A protein surface that mixes charged and nonpolar side chains poses two problems at once: a partner must cover the hydrocarbon while compensating every polar group it takes out of water. The CopG-like ribbon-helix-helix domain-containing protein from bacterial candidate phyla presented such a surface, built from helices and loops, to a nanobody.

Target sequence: MPKNVTLQLPEELYEHLKQAAAALQQPVETVLVQVVQAGLPPAVEDLPPEQRDDFEIMARLSDCELWKIAHSSLSKAKQRQLSSLLNKNQLGNLTESEHRKLESLRQEVSLITLRKAHAYALLKWRNQRIPTLDELCQE

Starting nanobody: QVQLQESGGGLVQAGGSLRLSCAVSGITVSKAIVYWYRQAPGKQRELVAIILESGETLYADSAKGRFTISRDNTKNTVYLQMDNLKPEDTAVYYCNALGERDQYWGQGTQVTVSS

A model of the two together, with the target as the first chain:
């Protein structure tokens, strides 16, 4: 159900919206909704259900904690193992146990990648830029 | 080298309890963010609980009120106490540690809850 919200805009901002709306040949209200949507973090309902709690909890973390998530990676040992299994798979040489290991590693990479991307988006949204480690983890 | 070893899984009847352990070597557990995840057959891994470096704990909705994550710094071990277990809790449970630059995963421990 749509909700009605009433707000007062600074005159200068309203004139910018009006000019943008005229250029786009859209109502001011439509342009306003688009701008708000672009300024919000990714919505969790766009995620698979298994991932929604992870992302909702991530939104409650401190900037320092988010920075650590955003800059983490799969361990070097696991990266080498993944590369070896992918090469072997390309050659058609995987055993059943190696195939299961490859699938487990792919799940780990997928989760790490999603987690990093979301942490990065949250940091950018909260700060209008990506802070450095020193700015966040001084305390 | 960093290793995470889960243990404590098994078969339990609905309404029962289990305590999972994640023994960590190669990093100091109090300097890591540690997660418990679970993966049911045919599903992706989903979050269960987090313990932060500060010791603060956070829970997925499915775990709130039933599961408790905790940490023993002297044993370098993180625990997941699971109470009032349900058949839908059946999964392989994984611990995951986020160090300064790397993420580490254990091999998982199977939990099976029969009705």
């Amino acid at each position: 159900m749509p909700k009605n919200v009433t707000l007062q805009l600074p005159e200068e901002l309203y004139e910018h919206l009006k000019q943008a709306a005229a250029a786009l040949q859209q109502p001011v209200e439509t342009v306003l909704v688009q701008v708000v949507q672009a300024g919000l973090p990714p919505a969790v309902e766009d995620l698979p259900p298994e991932q929604r709690d992870d992302f909702e909890i991530m939104a409650r973390l401190s900037d320092c904690e988010l920075w650590k998530i955003a800059h983490s990676s799969l361990s070097k040992a696991k990266q080498r193992q993944l590369s070896s299994l992918l090469n072997k798979n390309q050659l058609g040489n995987l055993t059943e146990s190696e195939h299961r290991k490859l699938e487990s590693l792919r799940q780990e990479v997928s989760l790490i990648t999603l987690r990093k991307a979301h942490a990065y988006a949250l940091l950018k949204w909260r700060n209008q830029r990506i802070p450095t480690l020193d700015e966040l983890c001084q305390e | 080298q960093v290793q995470l070893q889960e243990s404590g899984g098994g078969l339990v009847q609905a309404g029962g309890s289990l305590r999972l352990s994640c023994a960590v070597s190669g990093i100091t557990v109090s300097k890591a963010i540690v997660y418990w995840y679970r993966q049911a057959p045919g599903k992706q891994r989903e979050l269960v609980a987090i313990i932060l470096e500060s010791g603060e704990t956070l829970y997925a909705d499915s775990a709130k009120g039933r599961f408790t994550i905790s940490r023993d710094n002297t044993k370098n071990t993180v625990y997941l106490q699971m109470d009032n277990l349900k058949p839908e809790d059946t999964a392989v449970y994984y611990c995951n540690a986020l160090g300064e630059r790397d993420q580490y995963w254990g091999q998982g421990t199977q939990v099976t809850v029969s009705s």

Residues are numbered sequentially along each chain, not by an antibody scheme. All structures were predicted, and all effects on binding came from scoring the modelled interfaces rather than from measurement. Each design was made from, and compared with, the best so far, called the working design.

The first design carried Y104G in CDR3 and was inferior by the score. The tyrosine had rested against the target's S75; with glycine, the nanobody could not be placed confidently. Losing the side chain or loosening the backbone may have unsettled the loop.

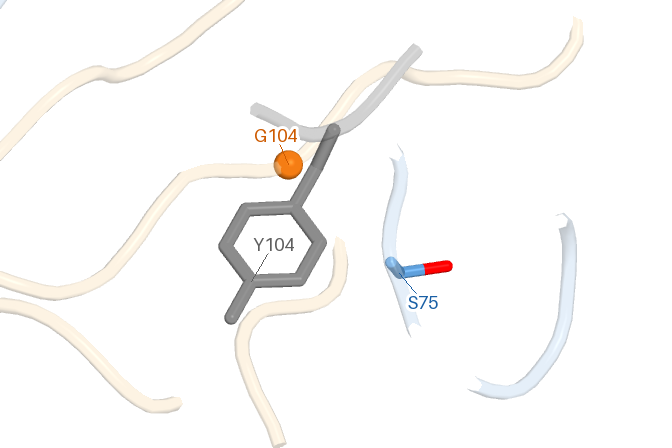
Y104G beside target S75, with the old side chain in gray, the new residue in orange and the target in blue. Each close-up shows one of several predicted models, with close polar atoms joined by dashes; a bond that most other predictions lack is treated as absent in the text.

With I33D, R101I and D102S together, the modelled interface deteriorated. Originally, I33 had touched target E65, R101 had formed a backbone-to-backbone hydrogen bond with target S73, and D102 had lain against target S75. No reliable pose emerged. Repulsion between the new aspartate and target E65 was plausible, but no single change could be blamed.

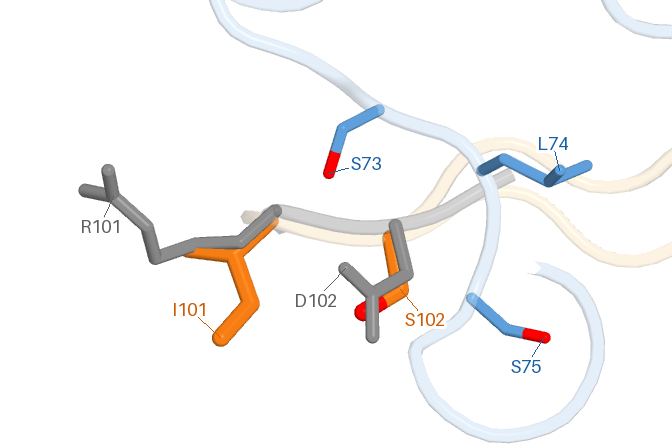
R101I and D102S, overlaid on the earlier pose, near target S73, L74 and S75.

Q103E, in CDR3, was superior by the score and became the working design. The glutamine had hydrogen-bonded to the target's R115. Glutamate, nearly identical in shape, made this a salt bridge while preserving contacts with target S72, S73 and I112. The added charge pairing probably explained the gain, although the nanobody's R45 lost its own salt bridge to target E108.

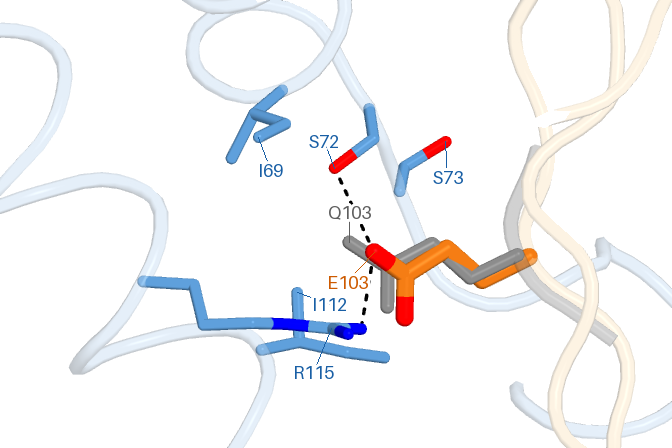
Q103E among target I69, S72, S73, I112 and R115.

The modelled interface improved with E56R in the nanobody's CDR2, and this change was also kept. The glutamate had made no steady contact, whereas arginine hydrogen-bonded to the backbone of target R60. Its long side chain can donate a bond to a carbonyl, and its positive charge may also have suited this acid-rich region.

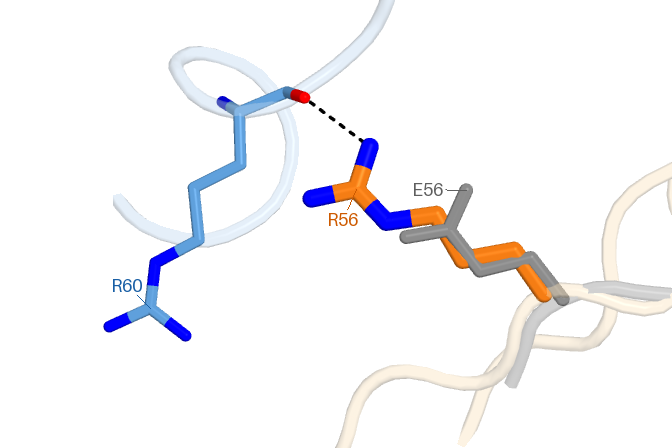
The nanobody's E56R next to target R60.

I33W, in CDR1, proved inferior by the score. Isoleucine had only grazed target E65 and I69, while tryptophan lay against both and reached target L61 and K68. However, the nanobody's L52 lost its contacts with target L61 and E65, suggesting that the ring won its place by displacing a useful neighbour.

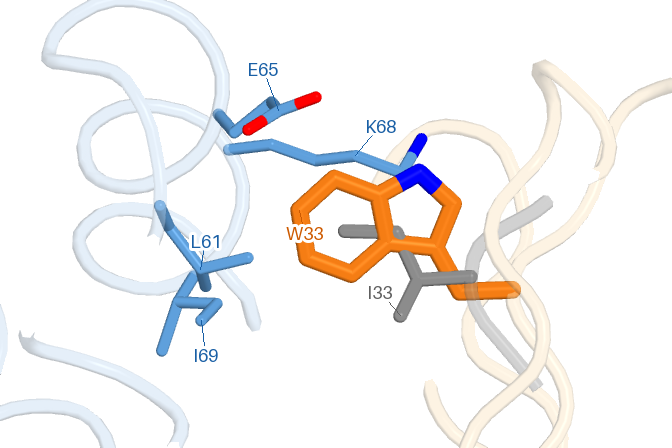
I33W with target L61, E65, K68 and I69.

L58F, in CDR2, left the score essentially unchanged and was not adopted. Leucine had touched target I57, and phenylalanine extended this to target R60 and L61. Meanwhile, the nanobody's Y37, L47 and L52 each lost a packing contact, so gains and losses may have cancelled.

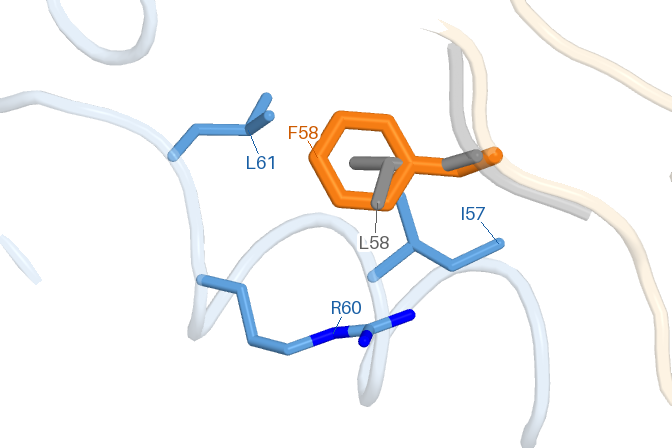
L58F beside target I57, R60 and L61.

When A32I, Y35V and L58P were combined, the modelled interface deteriorated sharply. A32 had lacked a steady partner, but Y35 had both packed against and hydrogen-bonded to target R115, and L58 had covered target I57. The variant had no dependable pose. Valine cannot supply tyrosine's hydroxyl, and proline can distort a strand, though neither effect was isolated.

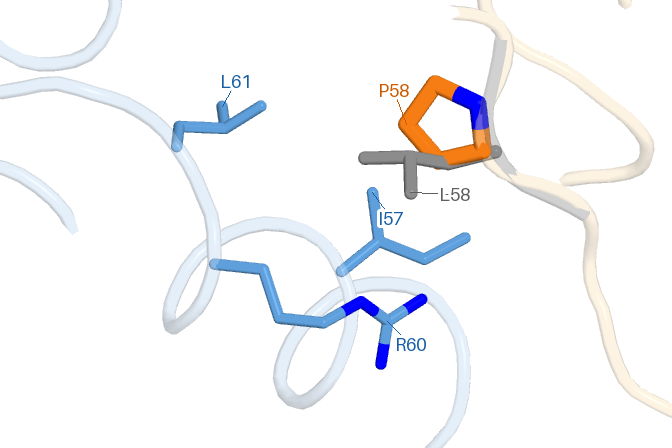
L58P near target I57, R60 and L61.

The design bearing V34T, D102E and E103F was far inferior by the score. Position 34 still made no steady contact, and position 102 still touched target S75. Phenylalanine at 103 lay against target S72, I112 and R115, but the salt bridge and the backbone bond to target S73 were gone, as were hydrogen bonds from the nanobody's R45. These polar losses offered a likely explanation, though the three changes were not separated.

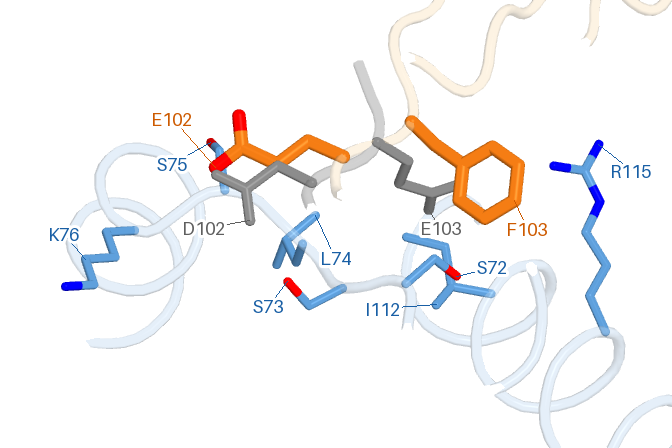
E103F and D102E with target residues S72 to K76, I112 and R115.

L98N, in CDR3, caused the modelled interface to deteriorate. Leucine had nestled against target I69 and S72; asparagine hydrogen-bonded to the serine but gave up the isoleucine. The new bond apparently did not repay the loss of nonpolar contact.

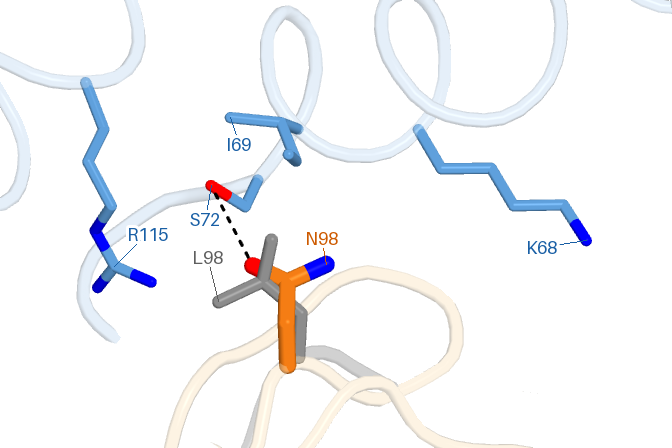
L98N among target K68, I69, S72 and R115.

L52Y, in CDR2, was markedly inferior by the score. Leucine had fitted against target L61 and E65, and with tyrosine no convincing arrangement of the complex was found. Either the ring's bulk or its hydroxyl could have been responsible.

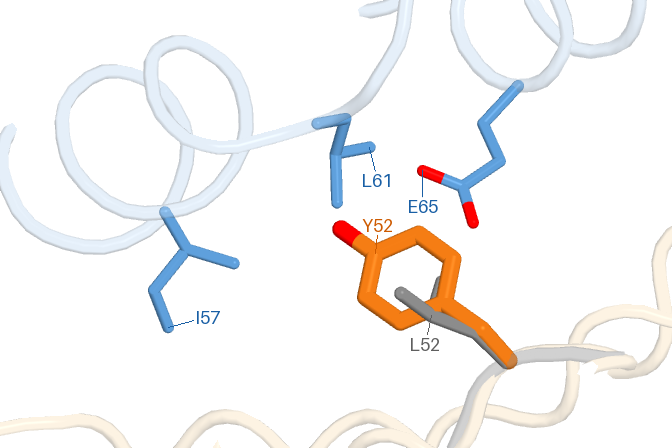
L52Y, superimposed on the earlier pose, with target I57, L61 and E65.

G99S, in CDR3, made no appreciable difference to the score and was set aside. Glycine had brushed target K68, and serine found no lasting partner. Although nearby contacts shifted, this position seemed to contribute little directly.

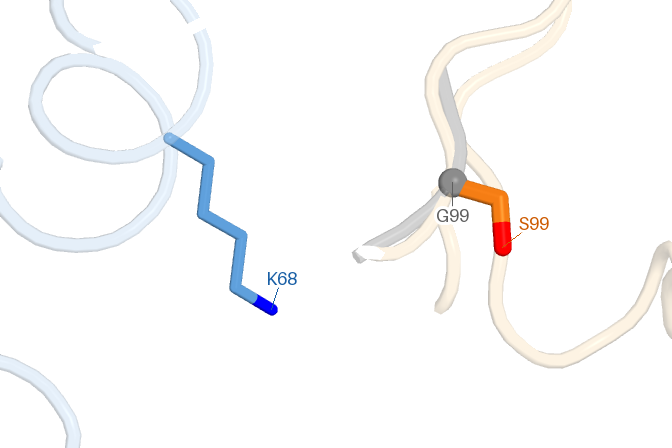
G99S near target K68.

With L52F, the modelled interface deteriorated severely. The leucine that met target L61 and E65 was again replaced, and again the pose was uncertain. Because phenylalanine lacks a hydroxyl, the size or flat shape of an aromatic ring became the likelier difficulty at this position.

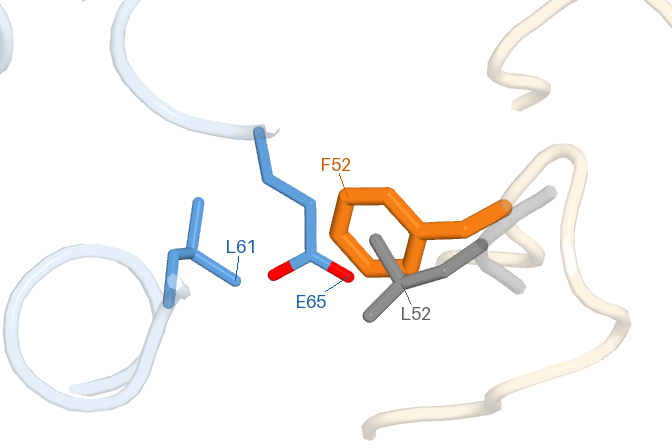
L52F beside target L61 and E65.

E103D scored about level with the working design, which retained glutamate. Aspartate preserved the salt bridge to target R115, the backbone bond to target S73 and the contact with target I112. Charge therefore appeared to matter more here than one methylene of reach.

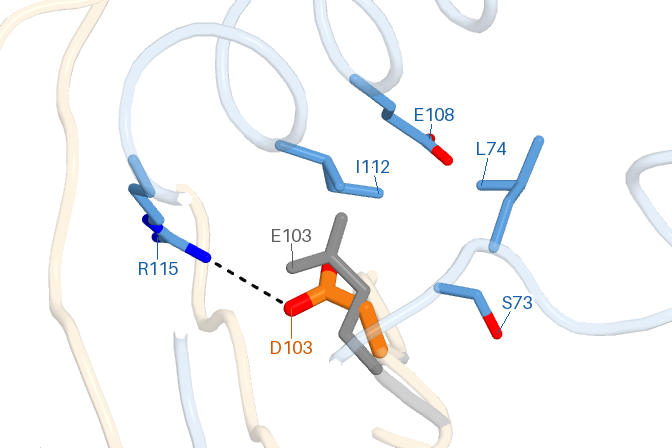
E103D with target S73, L74, E108, I112 and R115.

G99H, R101Y and Y104D, all in CDR3, were together superior by the score and were carried forward. H99 made no steady contact. Y101 kept the backbone bond to target S73 and added packing against target W67, K68 and H71, where a neutral ring may have been more welcome than a positive charge. D104 hydrogen-bonded to target S75, which the tyrosine had by then only skimmed, and the nanobody's Q39 gained a bond to target Q107. The credit belonged to the set as a whole.

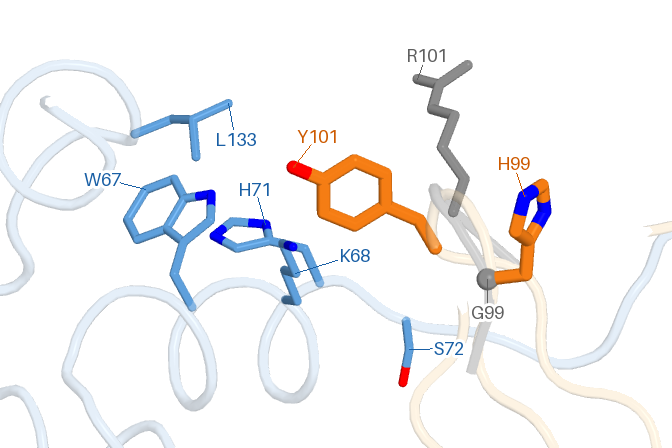
R101Y and G99H with target W67, K68, H71, S72 and L133.

Combining L52Y, L58G and Y59Q in CDR2 made the modelled interface deteriorate greatly. Y52 touched target I57 and L61 but lost leucine's contact with target E65. Glycine at 58 scarcely reached target I57, and position 59 remained marginal. The result was consistent with the earlier aromatic changes at 52, although removing the leucine at 58 may have added to the cost.

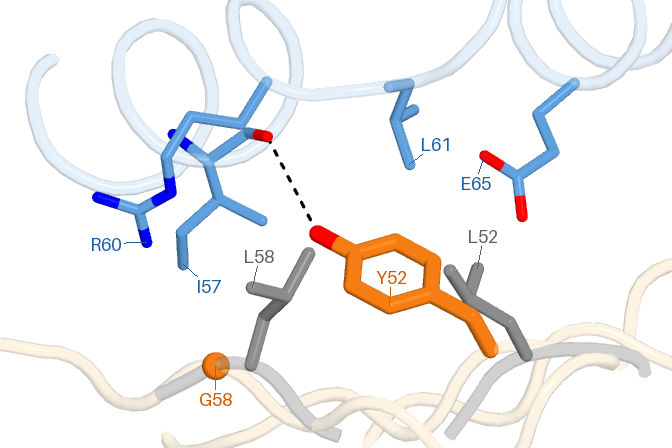
L52Y and L58G near target I57, R60, L61 and E65.

A design with L98P, Y101Q and D102N was far inferior by the score. Proline lost leucine's packing against target I69, and glutamine kept a backbone bond to target S73 but none of the ring's packing. N102 still met target S75, while the nanobody's Y35 lost its hydrogen bond to target R115. Reduced packing and a constrained backbone may both have contributed.

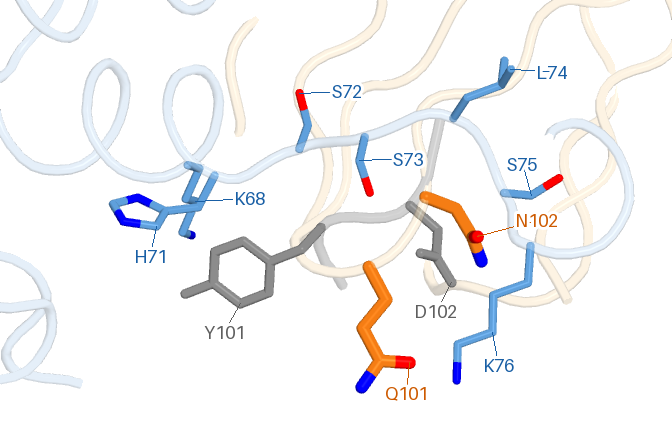
Y101Q and D102N with target K68 and residues H71 to K76.

After Y35W in CDR1, the modelled interface was neither clearly better nor worse, and tyrosine was retained. Tryptophan still lay against target R115 and also reached target I69, but lacked the hydrogen bond to the arginine. The extra packing may have offset that loss.

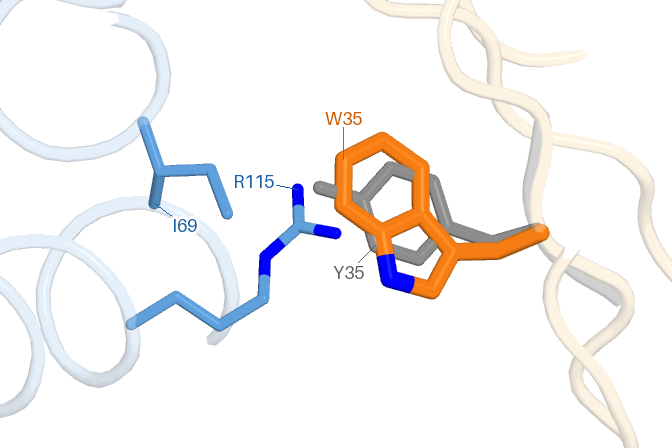
Y35W beside target I69 and R115.

The best design overall carried E56R, G99H, R101Y, Q103E and Y104D. It was far superior to the starting nanobody by the score, although its interface was predicted with only moderate confidence.

Final nanobody: QVQLQESGGGLVQAGGSLRLSCAVSGITVSKAIVYWYRQAPGKQRELVAIILESGRTLYADSAKGRFTISRDNTKNTVYLQMDNLKPEDTAVYYCNALHEYDEDWGQGTQVTVSS

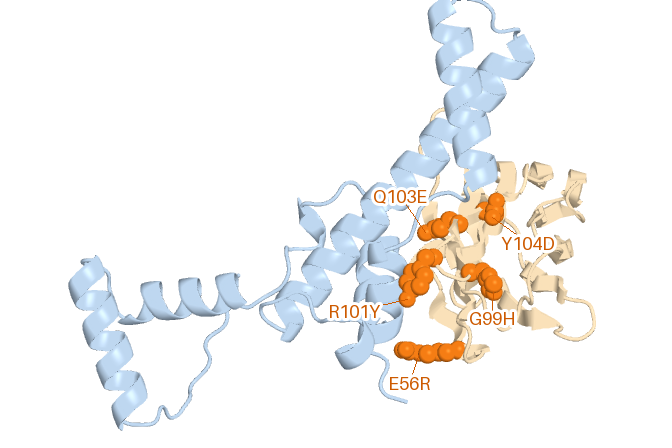
The final complex, with the target in pale blue, the nanobody in pale orange and side chains differing from the start as orange spheres.

The predictions favored a binder that surrounded target R115 with an acid of either length at 103, an aromatic ring at 35 and a hydrogen bond from N96, while pairing its CDR3 backbone with target S73. They also favored arginine at 56, reaching the backbone of target R60. Tyrosine at 101 and aspartate at 104 were supported only as part of a group. Leucines at 52, 58 and 98 covered target L61, I57 and I69 respectively, with phenylalanine tolerated at 58. The framework's Y37, R45, L47 and W105 contributed further contacts but were never varied.

The changes to avoid, by the same predictions, were aromatic rings at 52, tryptophan at 33, asparagine at 98 and glycine at 104, along with the combinations that introduced proline or removed the acid at 103. Predicted binding benefited from matched charges and well-placed hydrogen bonds, while a larger side chain was no advantage when its neighbours lost their hold on the target.